Student: How does a binder grip a surface crowded with lysine, arginine and other polar side chains that are comfortable in water, with only a few greasy residues among them? That is the problem at this site on ribosomal RNA large subunit methyltransferase H from Alphaproteobacteria.

The target is: MKIEILYLDKFKFEFEEKLFTIYLERLKKISKNQFSQINTLKISHKKLSERLLHNRKNEIIIILDERGDNLTTHGFKDLILKSGTRDKVFIIGSTDGFDKNILKMSDRVISLSRMTLTHSFAAIILLEQIYRSVTIEVNHPYHRN

The starting binder, a nanobody, is: DVQLVESGGGLVQPGGSLRLSCAASGFTLSDAYTGWFRQAPGKEREFIGAISDSGDPTYYEVSEKGRFTISRDNSKNTLYLQMNSLRPEDTAVYYCAALIKTPSGYGETYWGQGTLVTVSS

Tutor: Every structure and outcome we discuss is computed, and none is measured in an experiment. Numbering runs sequentially along each chain, not by an antibody scheme.

Student: The first candidate puts tyrosine in place of Ser54 in CDR2 and, in CDR3, asparagine in place of Lys101, tyrosine in place of Gly107 and glycine in place of Glu108. Gly107 hydrogen-bonds backbone to backbone with target Arg56 and Lys57, while the others only graze the target. How does predicted recognition change?

Tutor: It worsens greatly, and no reliable binding pose emerges. A bulky ring may disrupt the close backbone pairing at 107, but any of the four replacements could be responsible.

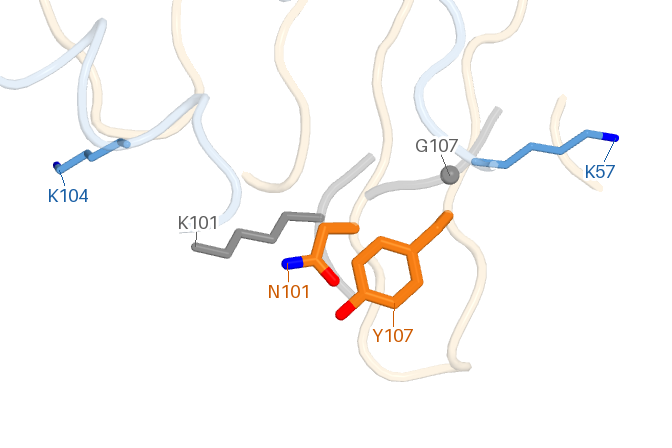
Tyrosine in place of Gly107 and asparagine in place of Lys101 are overlaid on the earlier pose near target Lys57 and Lys104, with old side chains gray, new ones orange and target residues blue. Throughout, dashed lines are the polar contacts of just the one model drawn; some don't hold up in repeat predictions, and the text doesn't count them.

Student: Back on the starting design, take tryptophan in place of Leu99 and tyrosine in place of Thr109, both in CDR3. Leu99 rests on target Arg56. Thr109 touches target His54 and hydrogen-bonds to the backbone of Leu53, His54 and Asn55. Is this expected to be stickier?

Tutor: No, it is predicted to be far less sticky, with no convincing pose. Two large aromatics may not fit where smaller residues lie close against the target.

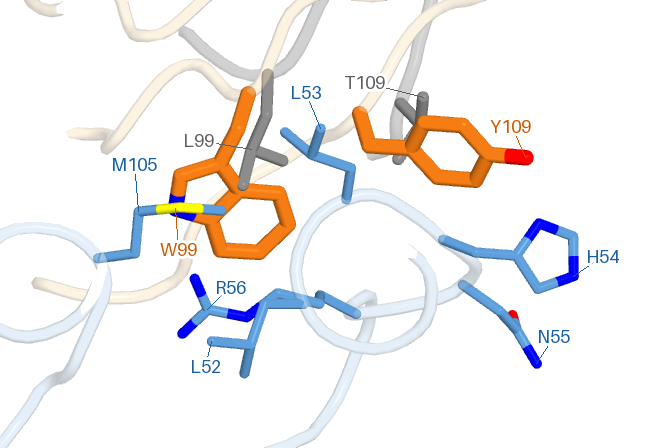
Tryptophan in place of Leu99 and tyrosine in place of Thr109 appear with target Leu52 through Arg56 and Met105.

Student: Next come tryptophan in place of Tyr33 in CDR1, threonine in place of Asp56 in CDR2, methionine in place of Leu99 and phenylalanine in place of Thr109. Tyr33 lies against target Leu53 and Met105, Asp56 brushes target Asn101, and the other two sit as before. Better, worse or the same?

Tutor: Far worse in the prediction, and without a settled pose, so the start remains the running best. Phenylalanine cannot make threonine's side-chain hydrogen bonds, which may be part of the cost.

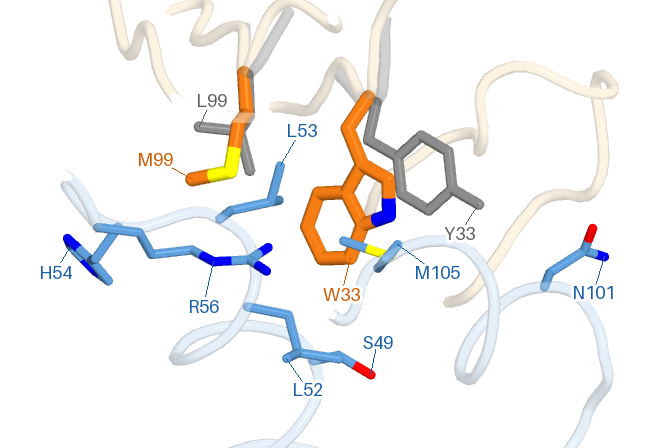
Tryptophan in place of Tyr33 and methionine in place of Leu99 are overlaid on the earlier pose near target Leu53, Arg56 and Met105.

Student: What is the expected outcome of phenylalanine in place of Tyr33, leucine in place of Thr58, arginine in place of Tyr106 and asparagine in place of Thr109? Thr58, in CDR2, contacts target Ile102. Tyr106, in CDR3, lies on target Arg56 and Met105 and hydrogen-bonds to the Lys104 backbone.

Tutor: Binding is predicted to improve, and this becomes the running best. The pose shifts. Phe33 nestles among target Ser49, Leu52, Leu53 and Ile102, Leu58 meets target Asp99, and Asn109 hydrogen-bonds to the target backbone at Leu52, Leu53 and Arg56. Binder Ser30 and Ala32 gain backbone hydrogen bonds to target Asn101, as binder Asp53 does to target Asp99.

There are costs: Arg106 sits near the like-charged target Arg86, binder Ser52 loses its packing against target Asn101, and binder Leu99 and Gly107 lose contacts with target Arg56. Plausibly a ring without a hydroxyl suits the greasy patch and an amide suits the exposed backbone, but no single replacement can take the credit.

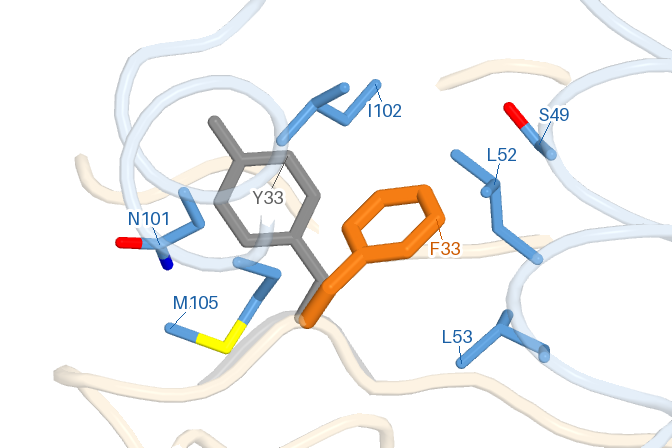
Phenylalanine in place of Tyr33 appears among target Ser49, Leu52, Leu53 and Ile102, with the old binder overlaid on the new pose.

Student: Choose beneficial, detrimental or neutral for glycine in place of Ser52, in CDR2, with alanine in place of Gly107. Ser52 now only skims target Asp99 and Asn101, and Gly107 skims target Met105 and Asp107.

Tutor: Beneficial, as modelled, and both carry forward. Ala107 presses against target Met105, binder Leu99 regains target Arg56, and Gly52 stays marginal. A methyl group against methionine offers a hydrophobic explanation, though the glycine may contribute too.

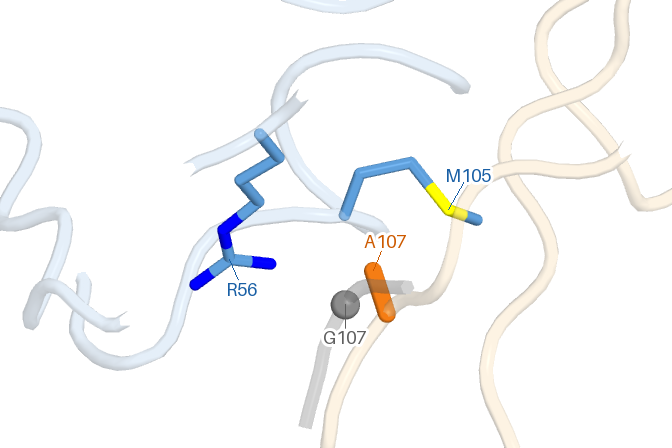
Alanine in place of Gly107 appears beside target Arg56 and Met105.

Student: How is recognition altered by serine in place of Ala32, in CDR1, and valine in place of Lys101? Ala32 has its backbone bond to target Asn101. Binder Lys101 lies along target Met105 and hydrogen-bonds to the backbone of Lys104 and Ser106.

Tutor: Predicted recognition worsens sharply, leaving no trustworthy pose. Valine has neither lysine's reach nor its amino group for bonding to backbone carbonyls. That is a likely cause, although the serine cannot be cleared.

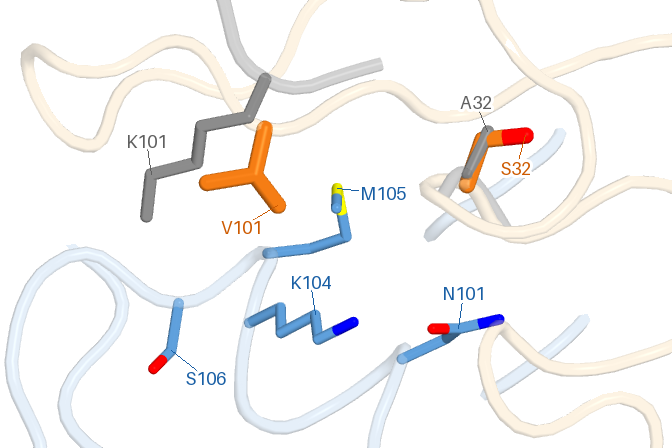
Valine in place of Lys101 and serine in place of Ala32 are overlaid on the earlier pose near target Asn101, Lys104, Met105 and Ser106.

Student: In CDR1, Ser30 now lightly touches target Asn101, and Thr34 lightly touches target Leu53. Is histidine in place of Ser30, with tyrosine in place of Thr34, predicted to make the binder stickier?

Tutor: No, it is expected to be less sticky. His30 makes a backbone hydrogen bond to target Lys104, while Tyr34 adds little. Binder Asp53 gains contact with target Asn101 but loses its hold on Asp99 and Lys100, so the cost may lie in disturbing the neighbouring loop.

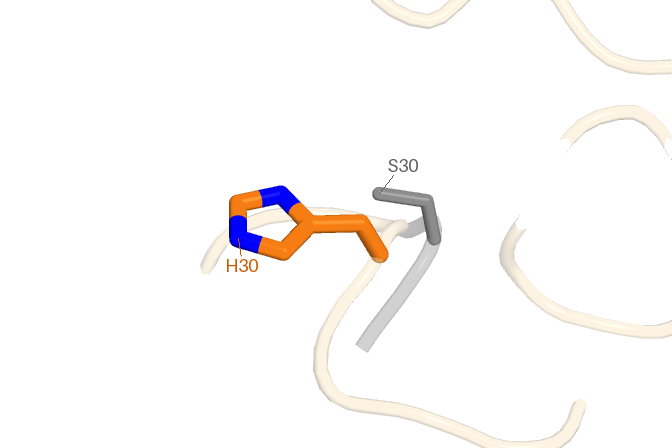
Histidine in place of Ser30 is shown with no target residue near enough to draw.

Student: Now take tyrosine in place of Phe33, threonine in place of Leu58, arginine in place of Lys101 and tyrosine in place of Glu108. Phe33 occupies the greasy patch, Leu58 touches target Asp99, Lys101 bonds to the target backbone, and Glu108 has no stable contact. Better, worse or the same as the running best?

Tutor: Computed to be far worse. Tyr33 hydrogen-bonds to target Ser49 but loses Leu52 and Ile102, and Thr58 hardly reaches target Asp99. Arg101 keeps lysine's backbone bonds and adds target Met105 as a partner, while Tyr108 stays unengaged. The lost packing may outweigh the new hydrogen bonds.

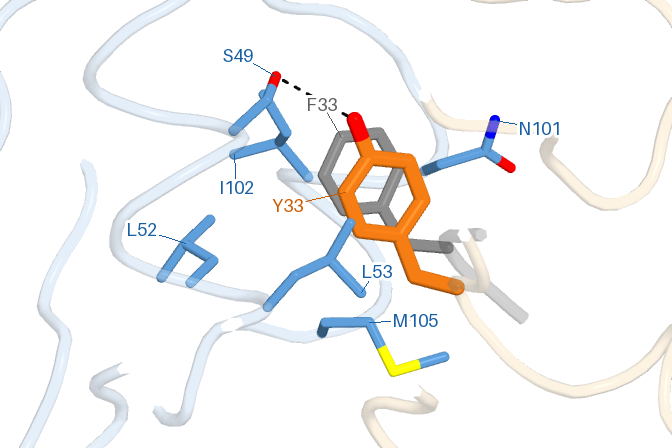
Tyrosine in place of Phe33 appears with target Ser49, Leu52, Leu53 and Ile102.

Student: What should we expect from valine in place of Phe33, at that same patch, and tryptophan in place of Gly35, a CDR1 residue that just brushes target Leu53?

Tutor: Much diminished binding is predicted, with no dependable pose. Valine may be too short to cover the patch, and tryptophan may find no room where glycine sits.

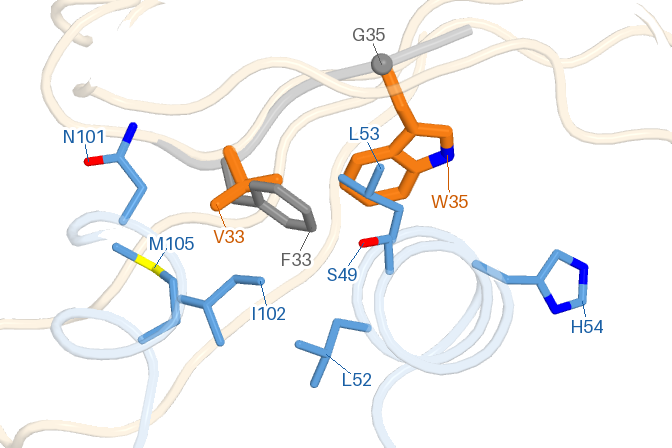
Valine in place of Phe33 and tryptophan in place of Gly35 are overlaid on the earlier pose near target Leu52, Leu53 and Ile102.

Student: Which label fits serine in place of Asp53 and leucine in place of Tyr59, both in CDR2? Asp53 has its backbone bond to target Asp99 and leans on Lys100. Tyr59 lies against target His45, Lys46 and Ser49, hydrogen-bonding to the histidine.

Tutor: Neutral, by prediction, so neither is kept. Ser53 retains the backbone bond, adds another hydrogen bond to target Asp99 and touches Asn101. Leu59 makes no lasting contact, but binder Glu61 no longer sits near the like-charged target Glu50. Gains and losses may cancel.

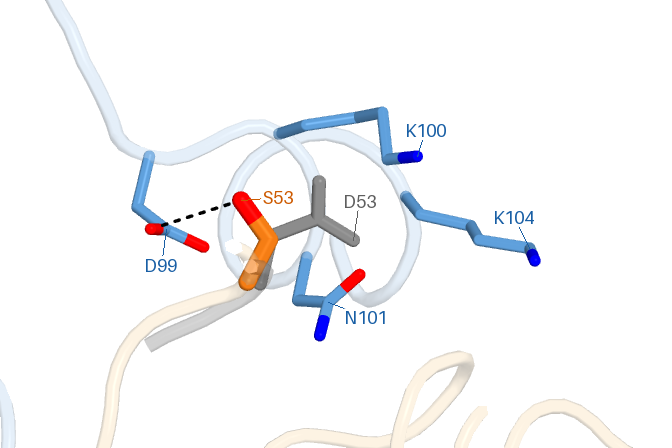
Serine in place of Asp53 appears with target Asp99, Lys100 and Asn101.

Student: Binder Asp53 and Leu58 both engage target Asp99. How does recognition respond to proline in place of Asp53 and phenylalanine in place of Leu58?

Tutor: It is predicted to worsen greatly, with no clear pose. Proline restricts the backbone and removes its amide hydrogen, which could explain why it fares differently from serine. The larger phenylalanine could also interfere.

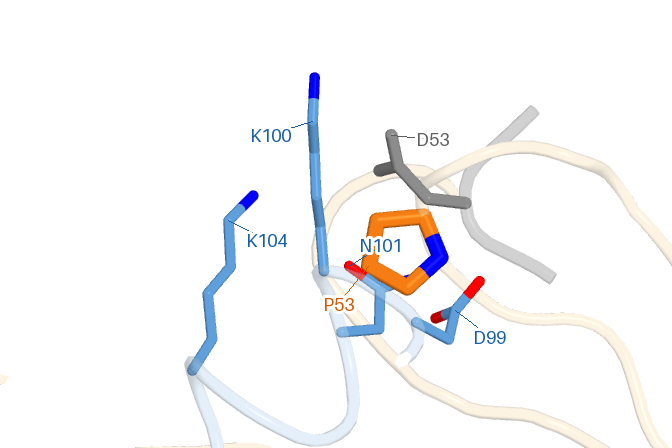
Proline in place of Asp53 is overlaid on the earlier pose near target Asp99, Lys100 and Asn101.

Student: Is the binder expected to be stickier with histidine in place of Asp31 and lysine in place of Asn109? Asp31, in CDR1, grazes target Asn101, Lys104 and Met105. Asn109 bonds to the target backbone and touches Asn55.

Tutor: No, it is modelled as far less sticky, and the pose is unresolved. Lysine may be too long to reproduce asparagine's bonds, and it would bring positive charge toward target Arg56. The histidine's share is unknown.

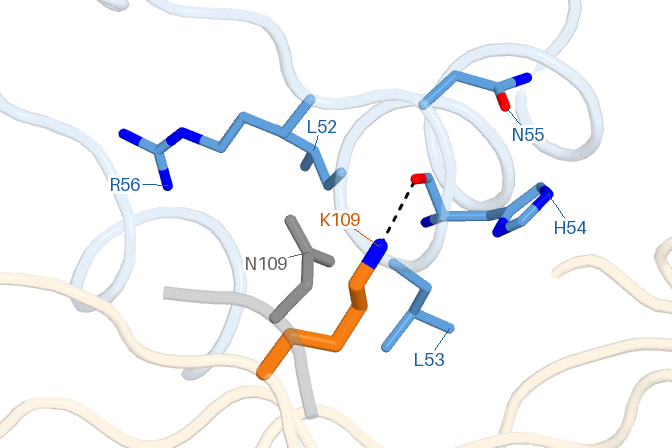
Lysine in place of Asn109 appears with target Leu52 through Arg56.

Student: Consider lysine in place of Tyr59 alone, where the ring contacts target His45, Lys46 and Ser49. Is that better, worse or the same?

Tutor: Better, as predicted, and it becomes the running best. Lys59 has no persistent target contact, but the binder's framework Tyr60 now lies against target His45 and Lys46 and hydrogen-bonds to Ser49. The close approach of binder Glu61 to target Glu50 also disappears. The leucine candidate shares that relief without improving, so recruiting Tyr60 seems the likelier explanation. The contacts do not show why lysine brings this about.

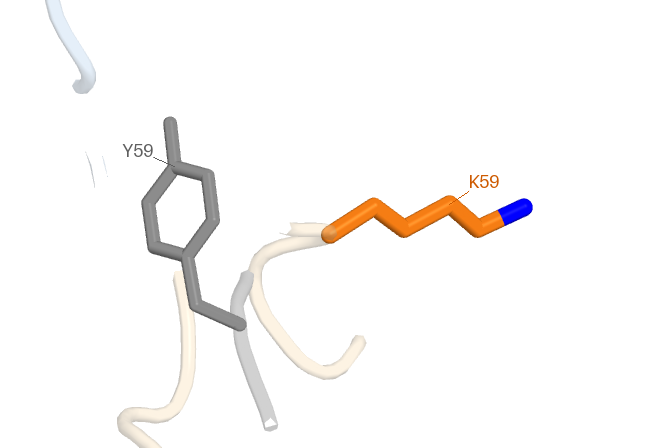
Lysine in place of Tyr59 is shown with the old binder overlaid on the new pose and no target residue near enough to draw.

Student: What is the expected outcome of isoleucine in place of Thr34, which scarcely touches target Leu53?

Tutor: Predicted binding is essentially unchanged, so threonine stays. Ile34 makes the same faint contact, suggesting that extra hydrophobicity here has little to engage.

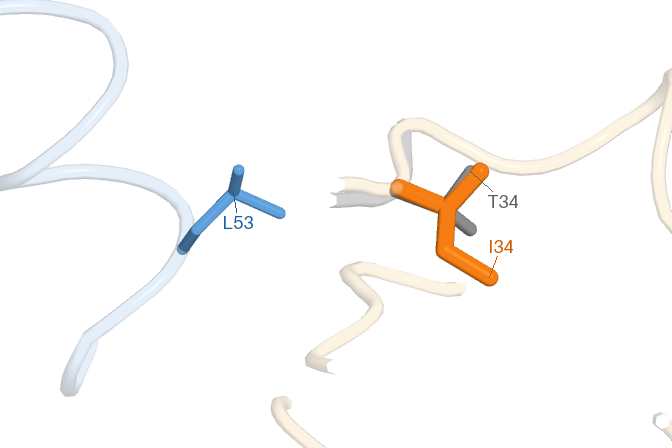
Isoleucine in place of Thr34 appears with target Leu53.

Student: Choose a label for valine in place of Phe33, tyrosine in place of Thr34, and glutamate in place of both Ala107 and Asn109. Phe33 covers the greasy patch, with Thr34 at its edge. Ala107 touches target Met105 and has a backbone bond to Arg56, while Asn109 bonds to the target backbone.

Tutor: Strongly detrimental in the prediction, with no credible pose. Acids might seem suited to a basic surface, but a charged glutamate side chain cannot donate hydrogen bonds to backbone carbonyls. Losing the ring at 33 may matter as much.

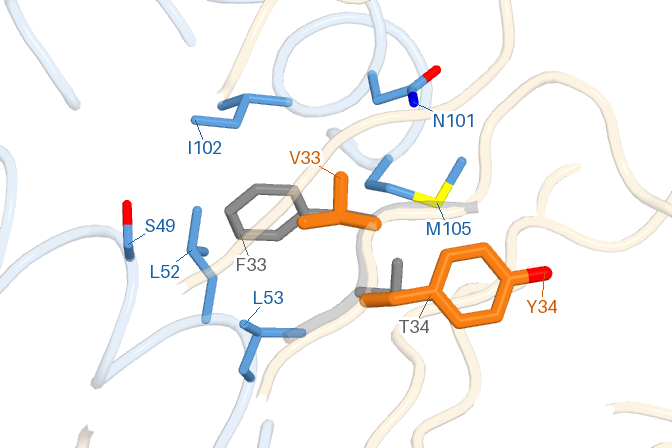
Valine in place of Phe33 and tyrosine in place of Thr34 are overlaid on the earlier pose near target Leu52, Leu53 and Ile102.

Student: Which design comes out best overall?

Tutor: The one with phenylalanine in place of Tyr33, glycine in place of Ser52, leucine in place of Thr58, lysine in place of Tyr59, arginine in place of Tyr106, alanine in place of Gly107 and asparagine in place of Thr109. It is predicted to bind far better than the start, with a confidently modelled interface.

Its sequence is: DVQLVESGGGLVQPGGSLRLSCAASGFTLSDAFTGWFRQAPGKEREFIGAIGDSGDPLKYEVSEKGRFTISRDNSKNTLYLQMNSLRPEDTAVYYCAALIKTPSGRAENYWGQGTLVTVSS

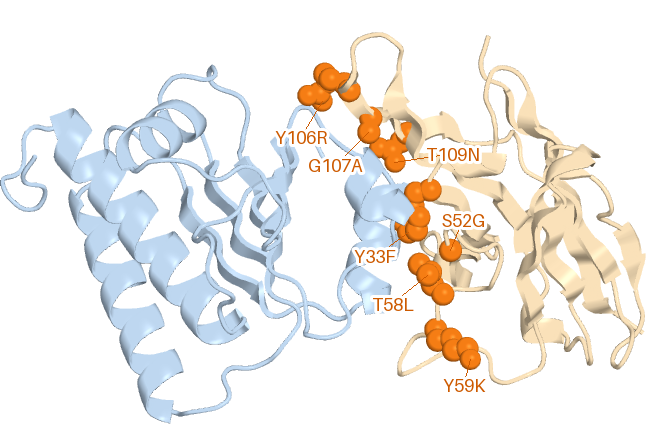
The whole final complex shows the target in pale blue, the binder in pale orange and the side chains that differ from the start as orange spheres.

Student: So what does this target want from a binder?

Tutor: The predictions favor nonpolar cover for its greasy residues: binder Phe33 on target Leu52, Leu53 and Ile102, and binder Leu99 and a small Ala107 on target Met105. The framework aromatics Phe37, Phe47, Tyr60 and Trp111 line the target helix from His45 to His54, with Tyr60 engaged when lysine precedes it.

They also favor hydrogen-bond donors that reach the target's backbone, namely asparagine at binder position 109 and lysine at 101. Binder residues 30, 32 and 53 add backbone bonds to target Asn101 and Asp99, with binder Leu58 alongside. Charge is a mixed story, since binder Arg106 pairs with target Asp107 but sits near Arg56 and Arg86.

The predictions disfavor candidates with valine or tryptophan at binder position 33 or a return to tyrosine there, aromatic or charged residues at 109, tyrosine or glutamate at 107, valine at 101, or proline at 53. Each of those comes alongside other replacements, so treat them as cautions whose individual costs remain uncertain.